The target is a DUF3892 domain-containing protein from Bacillota, with this sequence: MEKEQFVAVRRNSDGDLIAFKSNTGKEYDYETAKELCEQGLISNAQTFKGKGGGTYIRGIVDGDKDNNLSNLPTF

The starting binder is an antibody Fv, numbered sequentially along each of its heavy and light chains: VH: EVQLVQSGAEVKKPGESLKISCKGSGYIAIFSEIAWVRQMPGKGLEWMGMIDPSDSIIRYSPSFQGQVTISADKSITTAYLQWSSLKASDTAMYYCARTRNDLDVVLAYWGQGTLVTVSS VL: DIVMTQTPLSSPVTLGQPASISCRSSQSLLDEDGDNELSWLQQRPGQPPRLLIYKASNRFSGVPDRFSGSGAGTDFTLKISRVEAEDVGVYYCMQSGQALRTFGGGTKVEIK

Co-folded model of the target and the binder:
Amino acid sequence: MEKEQFVAVRRNSDGDLIAFKSNTGKEYDYETAKELCEQGLISNAQTFKGKGGGTYIRGIVDGDKDNNLSNLPTF
Amino acid sequence: EVQLVQSGAEVKKPGESLKISCKGSGYIAIFSEIAWVRQMPGKGLEWMGMIDPSDSIIRYSPSFQGQVTISADKSITTAYLQWSSLKASDTAMYYCARTRNDLDVVLAYWGQGTLVTVSS
Amino acid sequence: DIVMTQTPLSSPVTLGQPASISCRSSQSLLDEDGDNELSWLQQRPGQPPRLLIYKASNRFSGVPDRFSGSGAGTDFTLKISRVEAEDVGVYYCMQSGQALRTFGGGTKVEIK
């Protein structure tokens, strides 16, 4: 199964990530995007545990300089 | 404008209960880490504890464990700080602060504060 | 608990001159991603705190470039290159390397 890639994000007025757009044109709310990342279905994002123990989405940390979600355009 | 709106100032007597609130904007799709911070008159900041509704996590500083209750209602994007029996030493300014859900920027946004005065 | 120690307690400064504030942690704040989990907050008189610097050296949105953070591990510094009247207030460091966040005791910056 071919992985999707997040190509844009929607943020609220505080800068929280609330939605993602994939390279297929599909839009996902944060929780659905998180489930896709947990399943390994997104090539440029992953889940991680914050220091407080909660599970969140971040860009893949692999040494490549361009995986930060803040680099994605907004939609 | 103000991203976290706290409930108004309170004047209470010792022994009374109190629940103060911290409401996020309507655009918060994910209710991420919300912390409560006490500032006693003329003193510094004290981290009291936090709630992270994403995984139903509540944590307290040891100094505040058993002294207050932290809770949230995700349906209205509101966090609460609650006392069952106030003491005069609870007189302070109480702030809520939150971390963005990307977690790069911890306690990025602060409420305006709720002044609680407990006096006989 | 990670203890945060700030110096000086008070920093009177002439307008237009630099100010420097030190923060030391009882444990290293360097995390597994290579980030130092240290923030600087400003509290102006009568106002809530606001974030200035996160992860030791990154300015938060809207923070003037006269504020800069540096340091790593256990030793961190906040600098104001040219103090302005609006910079009067108390500055706090905060560690976020553990779930239990802790603050430094604060440094009052005032105009002499």

Every structure here is predicted, and every effect comes from comparing computed interfaces rather than from a measurement.

The first step is light G97N, in CDR-L3. The original glycine only grazes the target's Lys51. The swap is predicted to stabilize the complex, and this variant becomes the running best.

Light Asn97 is hardly more engaged with that lysine than the glycine was, so its own contacts don't explain the gain. Elsewhere, heavy Asp55 now rests against target Thr55 and heavy Arg59 against target Gly52, which may reflect a small shift in how the antibody sits.

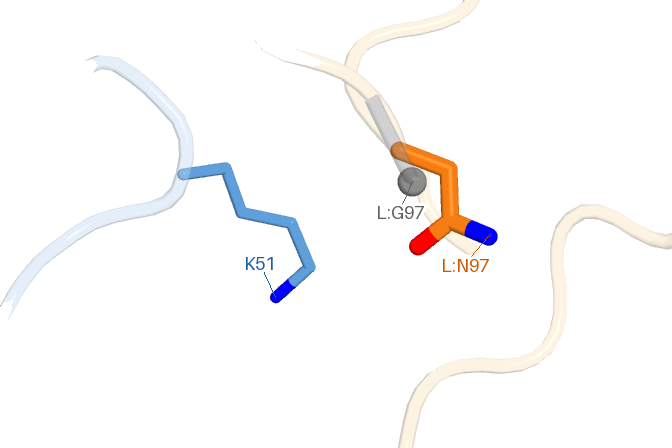
Light G97N beside target Lys51, with the old side chain in gray, the new one in orange and the target's residues in blue. Throughout, dashed lines are the polar contacts of just the one model drawn; the discussion ignores those that don't recur across predictions.

Next comes heavy D52V, in CDR-H2, where the aspartate lies against the target's Tyr56 and hydrogen-bonds to it. Predicted affinity rises, and the swap is carried forward.

The valine settles against target Gly54 instead. Heavy Phe31 gains contact with target Tyr30 and heavy Met50 with target Gly52, while heavy Asp55 lets go of target Gly54 and Thr55. Glycines leave their backbone open to close approach, and a compact nonpolar group may fit there more easily than a carboxylate, which is costly to strip of water.

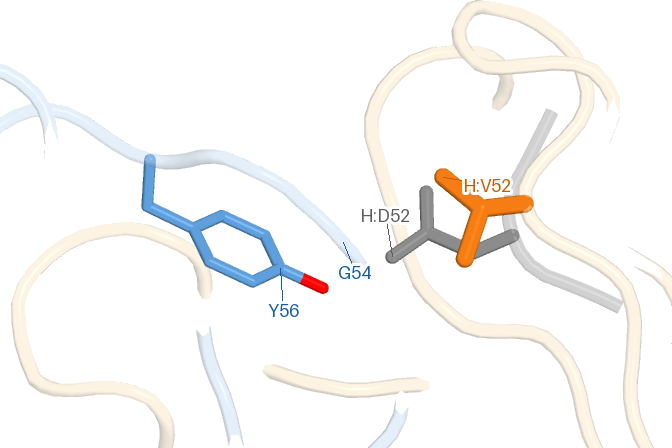
Heavy D52V with target Gly54 and Tyr56.

Heavy V105D puts a negative charge in CDR-H3, replacing a valine that has no lasting contact with the target. The variant scores above the running best and takes its place.

Heavy Asp105 lies along the target's Lys51, forming a salt bridge with its side chain and a hydrogen bond with its backbone. Giving that lysine a complementary partner is the likely source of the gain. The surroundings adjust too: heavy Asp104 meets target Tyr56 and light Asp33 pairs with target Lys65, although light Asp35 ends up near the similarly charged target Asp66.

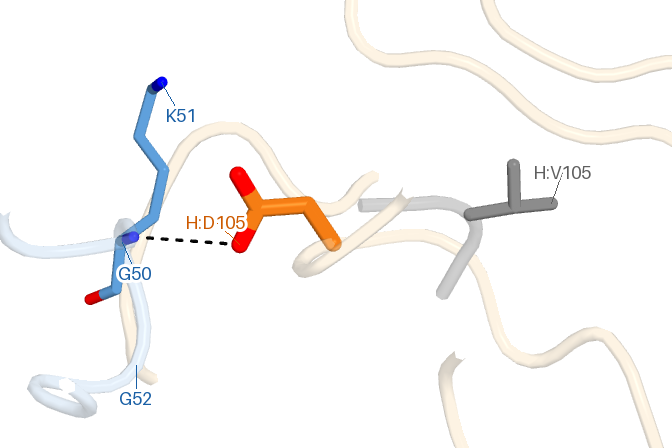
Heavy V105D with target Gly50, Lys51 and Gly52, the old binder overlaid on the new pose.

In CDR-H1, heavy E33V replaces a glutamate that just brushes the target's Gly52 and Tyr56. Predicted affinity is essentially unchanged, so the running best stays as it is.

The valine remains in faint contact with target Tyr56, and a few interactions slip elsewhere, including the hydrogen bond from heavy Asp105 to the backbone of target Lys51. Neither side chain appears to contribute much from this position.

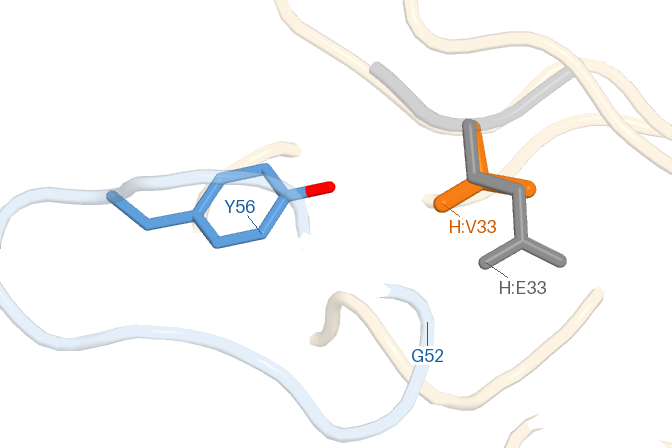
Heavy E33V near target Gly52 and Tyr56.

Heavy R59S shortens a CDR-H2 arginine that leans on the target's Gly52 and hydrogen-bonds to its backbone. The result scores level with the running best and is set aside.

Serine makes no consistent contact with the target, so the arginine's hydrogen bond seems dispensable. One possible reason is that water can satisfy an exposed backbone group about as well as a long, flexible side chain can.

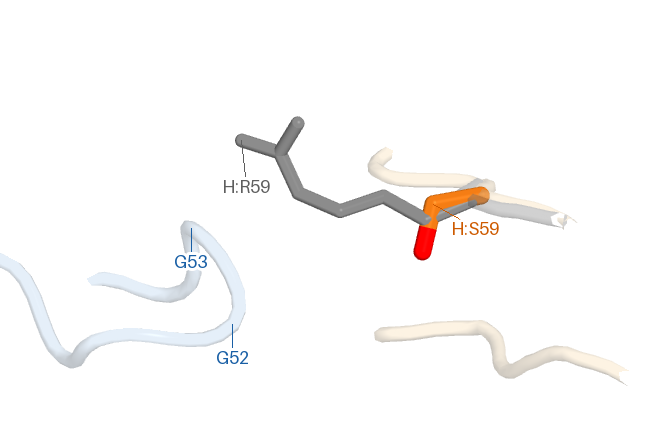
Heavy R59S alongside target Gly52 and Gly53.

The next step, heavy D55L, is also in CDR-H2. In the running best, this aspartate forms a salt bridge with the target's Lys34 and a hydrogen bond with the backbone of its Thr55. The swap is predicted to destabilize the complex and is not kept.

Leucine can make neither interaction and sits against target Gly54, which heavy Val52 no longer touches. Light Asp33 also loses its salt bridge to target Arg58. New polar contacts appear in CDR-H3, but they apparently fail to make up for what goes with the carboxylate.

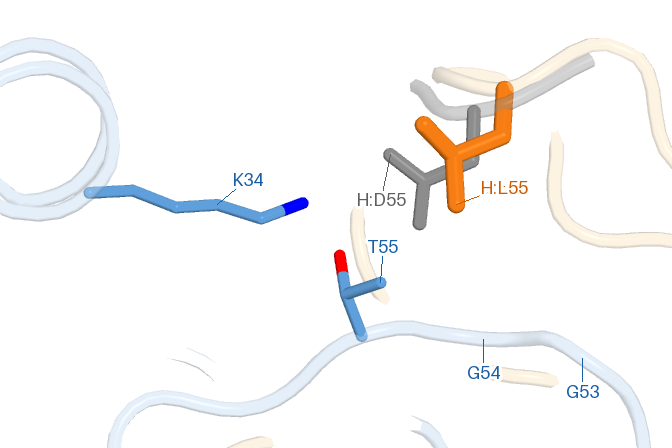
Heavy D55L with target Lys34, Gly53, Gly54 and Thr55.

Heavy R98N changes the base of CDR-H3, where the arginine forms salt bridges with the target's Asp14 and Asp16. Predicted affinity falls sharply, and the arginine stays.

Asparagine is shorter and neutral, and it finds no stable partner on the target. The salt bridge between heavy Asp105 and target Lys51 disappears as well. The size of the drop suggests that a positive charge reaching into this acidic loop is an anchor, one that may also help hold the rest of CDR-H3 in position.

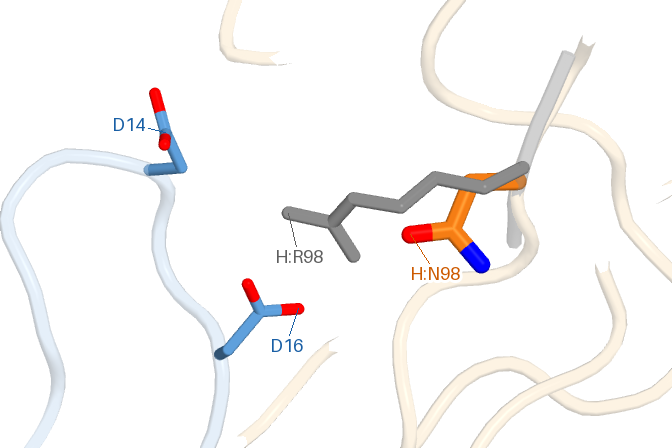
Heavy R98N facing target Asp14 and Asp16.

Nearby, heavy R100F replaces an arginine that rests on the target's Gly15 while sitting close to another positive charge, target Arg11. The variant is expected to be a weaker binder than the running best and is dropped.

Phenylalanine removes the like-charge pairing, but it only skims target Gly15 and Asp16. A rigid, nonpolar ring may follow this polar loop less well than a flexible arginine, whose charge could also suit the target aspartates on either side of the glycine. An apparent repulsion has to be weighed against everything else a residue does.

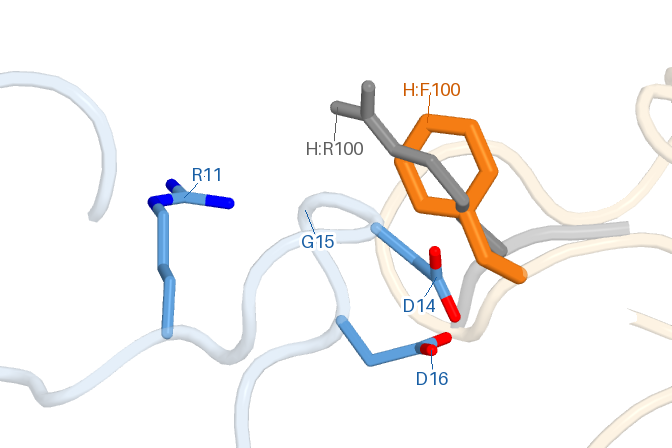
Heavy R100F among target Arg11, Asp14, Gly15 and Asp16.

Heavy N101V alters the next residue of CDR-H3. The asparagine nestles against the target's Asp16, Leu17 and Tyr30 and hydrogen-bonds to that leucine's backbone. Predicted affinity holds about steady, and the swap is not adopted.

Valine gives up the hydrogen bond but stays against target Leu17 and Tyr30 and adds target Tyr56. Nonpolar contact with these side chains plausibly offsets the polar loss. Heavy Arg98 also loses its salt bridge to target Asp14 while keeping the one to Asp16, with no evident net cost.

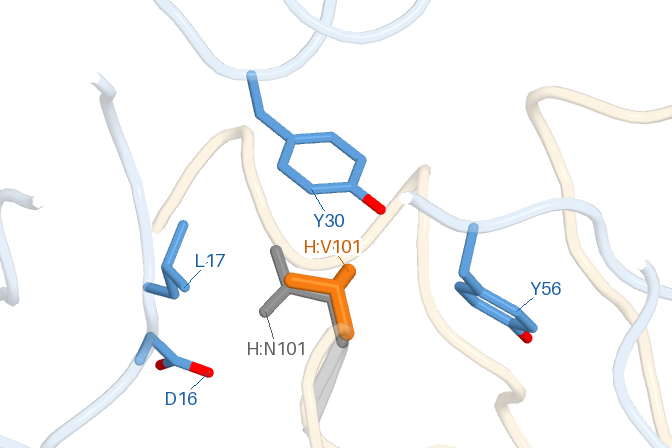
Heavy N101V with target Asp16, Leu17, Tyr30 and Tyr56.

Over in CDR-L2, light K55N replaces a lysine that makes no persistent contact with the target. It scores about the same as the running best, which is retained.

The asparagine doesn't engage the target either. Light Asp33 loses its salt bridge to target Lys65, and light Asp35 is no longer close to target Asp66. The lost attraction and the eased repulsion may cancel, or both may simply be minor.

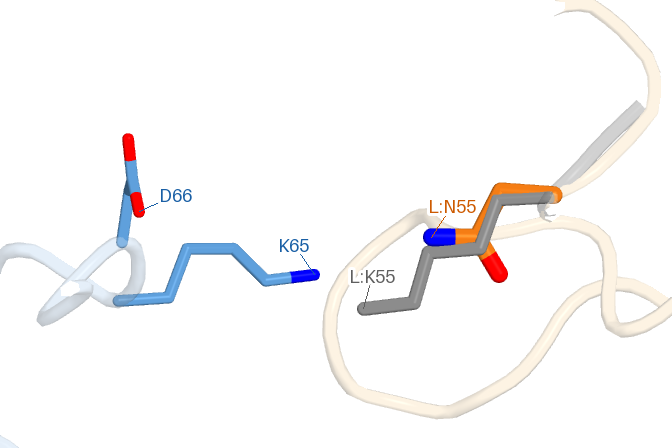
Light K55N with target Lys65 and Asp66.

Light A99D introduces an acid into CDR-L3, where the alanine lightly touches the target's Lys51 and Gly52. The complex is predicted to be about as stable as before, so the alanine remains.

The aspartate sits more closely against target Gly52, and its backbone hydrogen-bonds to the backbone of target Lys51. Meanwhile, heavy Arg59 loses its hold on that same glycine. This looks like an exchange of one partner for another, with the added charge forming no salt bridge.

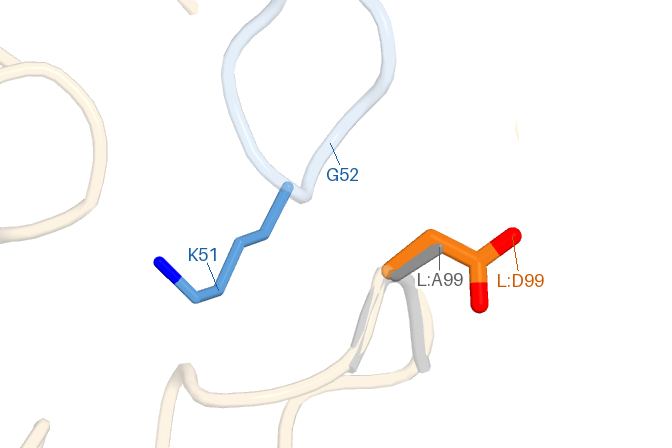
Light A99D next to target Lys51 and Gly52.

In the same loop, light R101Q neutralizes an arginine that also makes only glancing contact with the target's Lys51 and Gly52. Predicted affinity hardly moves, and the running best is unchanged.

Glutamine has no regular contact with the target. Removing a positive charge near a lysine might seem helpful, but this position is probably too loosely engaged for the difference to count.

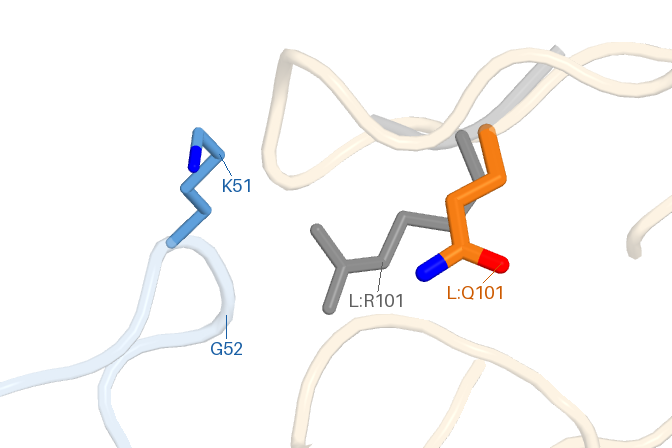
Light R101Q with target Lys51 and Gly52.

Heavy I28G removes a CDR-H1 side chain that lies across the target's Asp16, Ile18 and Tyr30. The variant scores on a par with the running best and is not carried forward.

Glycine keeps only faint contact with target Asn12, Asp16 and Ile18. However, heavy Tyr27 now meets target Ile18, and heavy Asn101 meets target Tyr56. Other residues may be compensating, which would explain why a well-placed hydrophobic side chain can go at so little predicted cost.

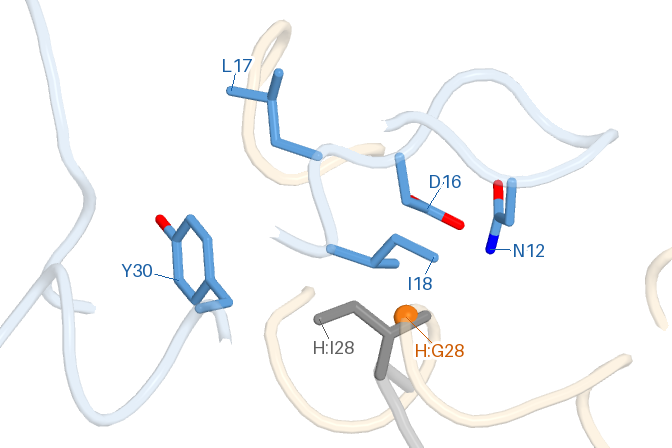
Heavy I28G with target Asn12, Asp16, Leu17, Ile18 and Tyr30.

Heavy N101M returns to the asparagine that contacts the target's Asp16, Leu17 and Tyr30 and bonds to the leucine's backbone. Predicted affinity is lower than for the running best, so the asparagine is kept.

Methionine touches target Tyr30 and makes a backbone hydrogen bond to target Asp16, but it loses target Leu17. The salt bridge from heavy Asp105 to target Lys51 is among the losses elsewhere. Asparagine and valine both preserve that bridge and the leucine contact, which suggests that compactness matters more here than polarity.

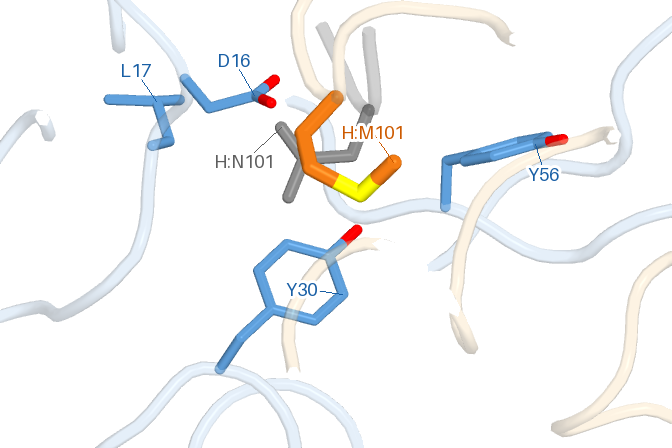
Heavy N101M amid target Asp16, Leu17, Tyr30 and Tyr56.

Heavy D55Y puts an aromatic ring in place of the aspartate that pairs with the target's Lys34 and hydrogen-bonds to the backbone of target Thr55. This variant scores far below the running best and is discarded.

Tyrosine lies against target Lys34, Gly54 and Thr55 and even retains a hydrogen bond to the threonine's backbone, but the salt bridge is gone. Both leucine and tyrosine remove the charge and add bulk, so the position seems to favor a small acid. The ring's greater size may account for the steeper fall.

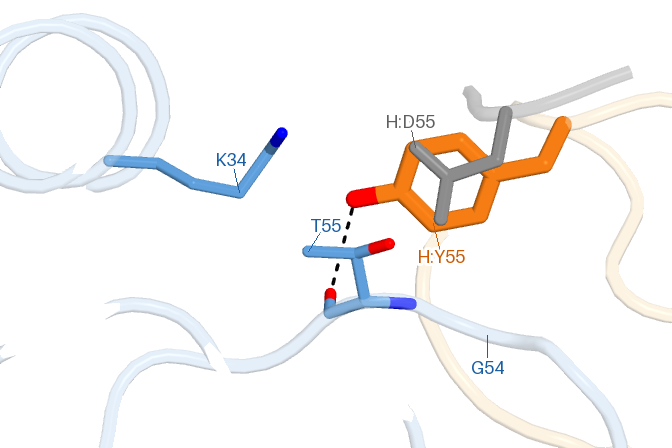
Heavy D55Y beside target Lys34, Gly54 and Thr55.

Light N97E revisits the asparagine from the first step, which is still only in marginal contact with the target's Lys51. The variant is expected to bind about as well as the running best, and the asparagine stays.

Glutamate reaches that lysine and forms a salt bridge, but heavy Asp105 loses its own bridge to it. With light Asp31 also paired to target Lys51 in the running best, an extra acid probably competes for a charge that is already well served.

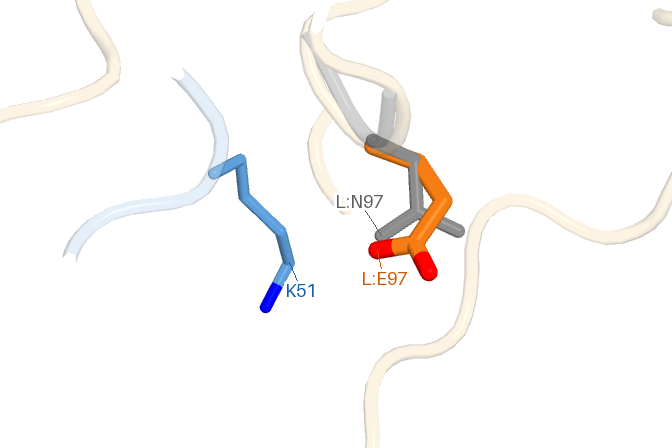
Light N97E with target Lys51.

In CDR-L1, light D33Q removes the charge from an aspartate that forms salt bridges with the target's Arg58 and Lys65. Predicted affinity is much the same, and the swap is left behind.

Glutamine rests on target Phe48, which heavy Asp104 releases, and the backbone of heavy Asn101 picks up a hydrogen bond to target Arg58. Either these adjustments compensate, or the original salt bridges are worth little, as is common for charge pairs exposed to water.

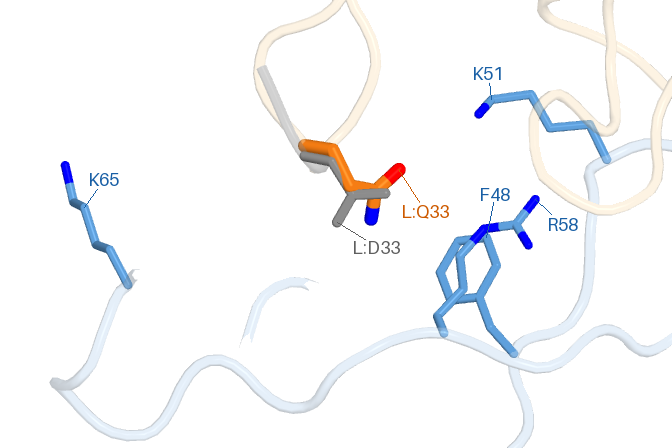
Light D33Q with target Phe48, Lys51, Arg58 and Lys65.

Heavy D102E lengthens a CDR-H3 acid that pairs with the target's Arg11 and lies against its Leu17. The variant scores about even with the running best, which stands.

Glutamate keeps both the salt bridge and the leucine contact. The site seems to have room for an extra methylene group without gaining anything from it. Because both residues are acidic, this step doesn't show how much the charge itself matters.

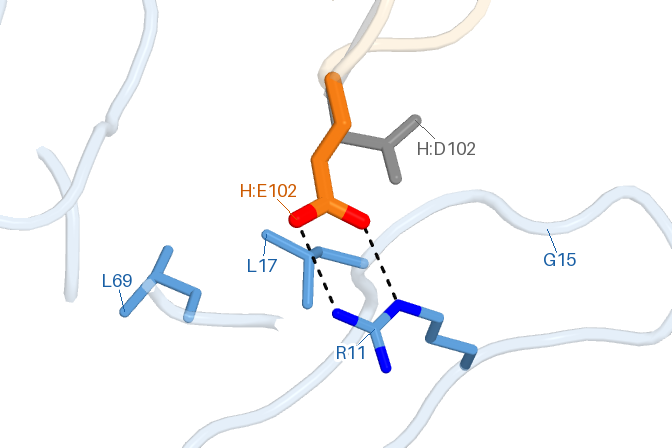
Heavy D102E with target Arg11, Gly15, Leu17 and Leu69.

The best design overall is light G97N + heavy D52V + heavy V105D. Its predicted affinity is much higher than that of the starting antibody, and its interface is modelled with confidence.

Its sequence is: VH: EVQLVQSGAEVKKPGESLKISCKGSGYIAIFSEIAWVRQMPGKGLEWMGMIVPSDSIIRYSPSFQGQVTISADKSITTAYLQWSSLKASDTAMYYCARTRNDLDDVLAYWGQGTLVTVSS VL: DIVMTQTPLSSPVTLGQPASISCRSSQSLLDEDGDNELSWLQQRPGQPPRLLIYKASNRFSGVPDRFSGSGAGTDFTLKISRVEAEDVGVYYCMQSNQALRTFGGGTKVEIK

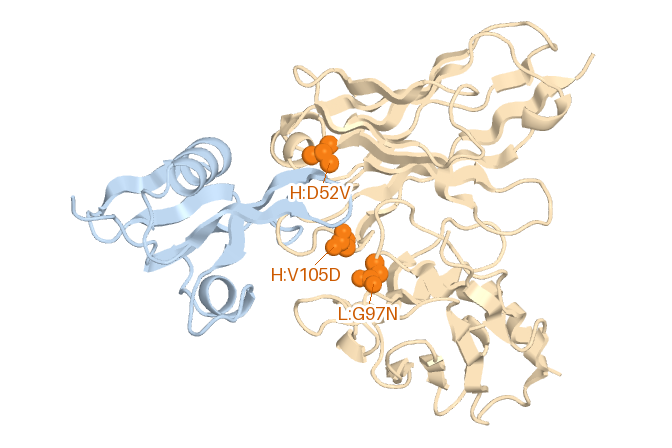
The whole final complex, with the target in pale blue, the binder in pale orange and the side chains that differ from the start as orange spheres.

Against this target, the predictions favor matched charges at a few specific sites. The clearest are an arginine at heavy 98, reaching the target's Asp14 and Asp16, and an aspartate at heavy 55, facing its Lys34. Another aspartate at heavy 105 engages target Lys51. They also favor valine over aspartate at heavy 52, beside the target's glycine-rich stretch, and a compact residue such as asparagine or valine at heavy 101, against target Leu17 and Tyr30. Arginine is preferred to phenylalanine at heavy 100 despite the nearby target Arg11. At light 97, asparagine does better than glycine for reasons the contacts leave unclear, and glutamate serves about equally well.

The changes to avoid, according to the predictions, are trading heavy Arg98 for a short neutral residue, putting a bulkier uncharged side chain at heavy 55, and placing a long one such as methionine at heavy 101. Heavy 28, 33, 59 and 102 and light 33, 55, 99 and 101 each tolerate the single swap tried there, without benefit. Once target Lys51 has its acidic partners, adding more acids around it brings no further predicted gain.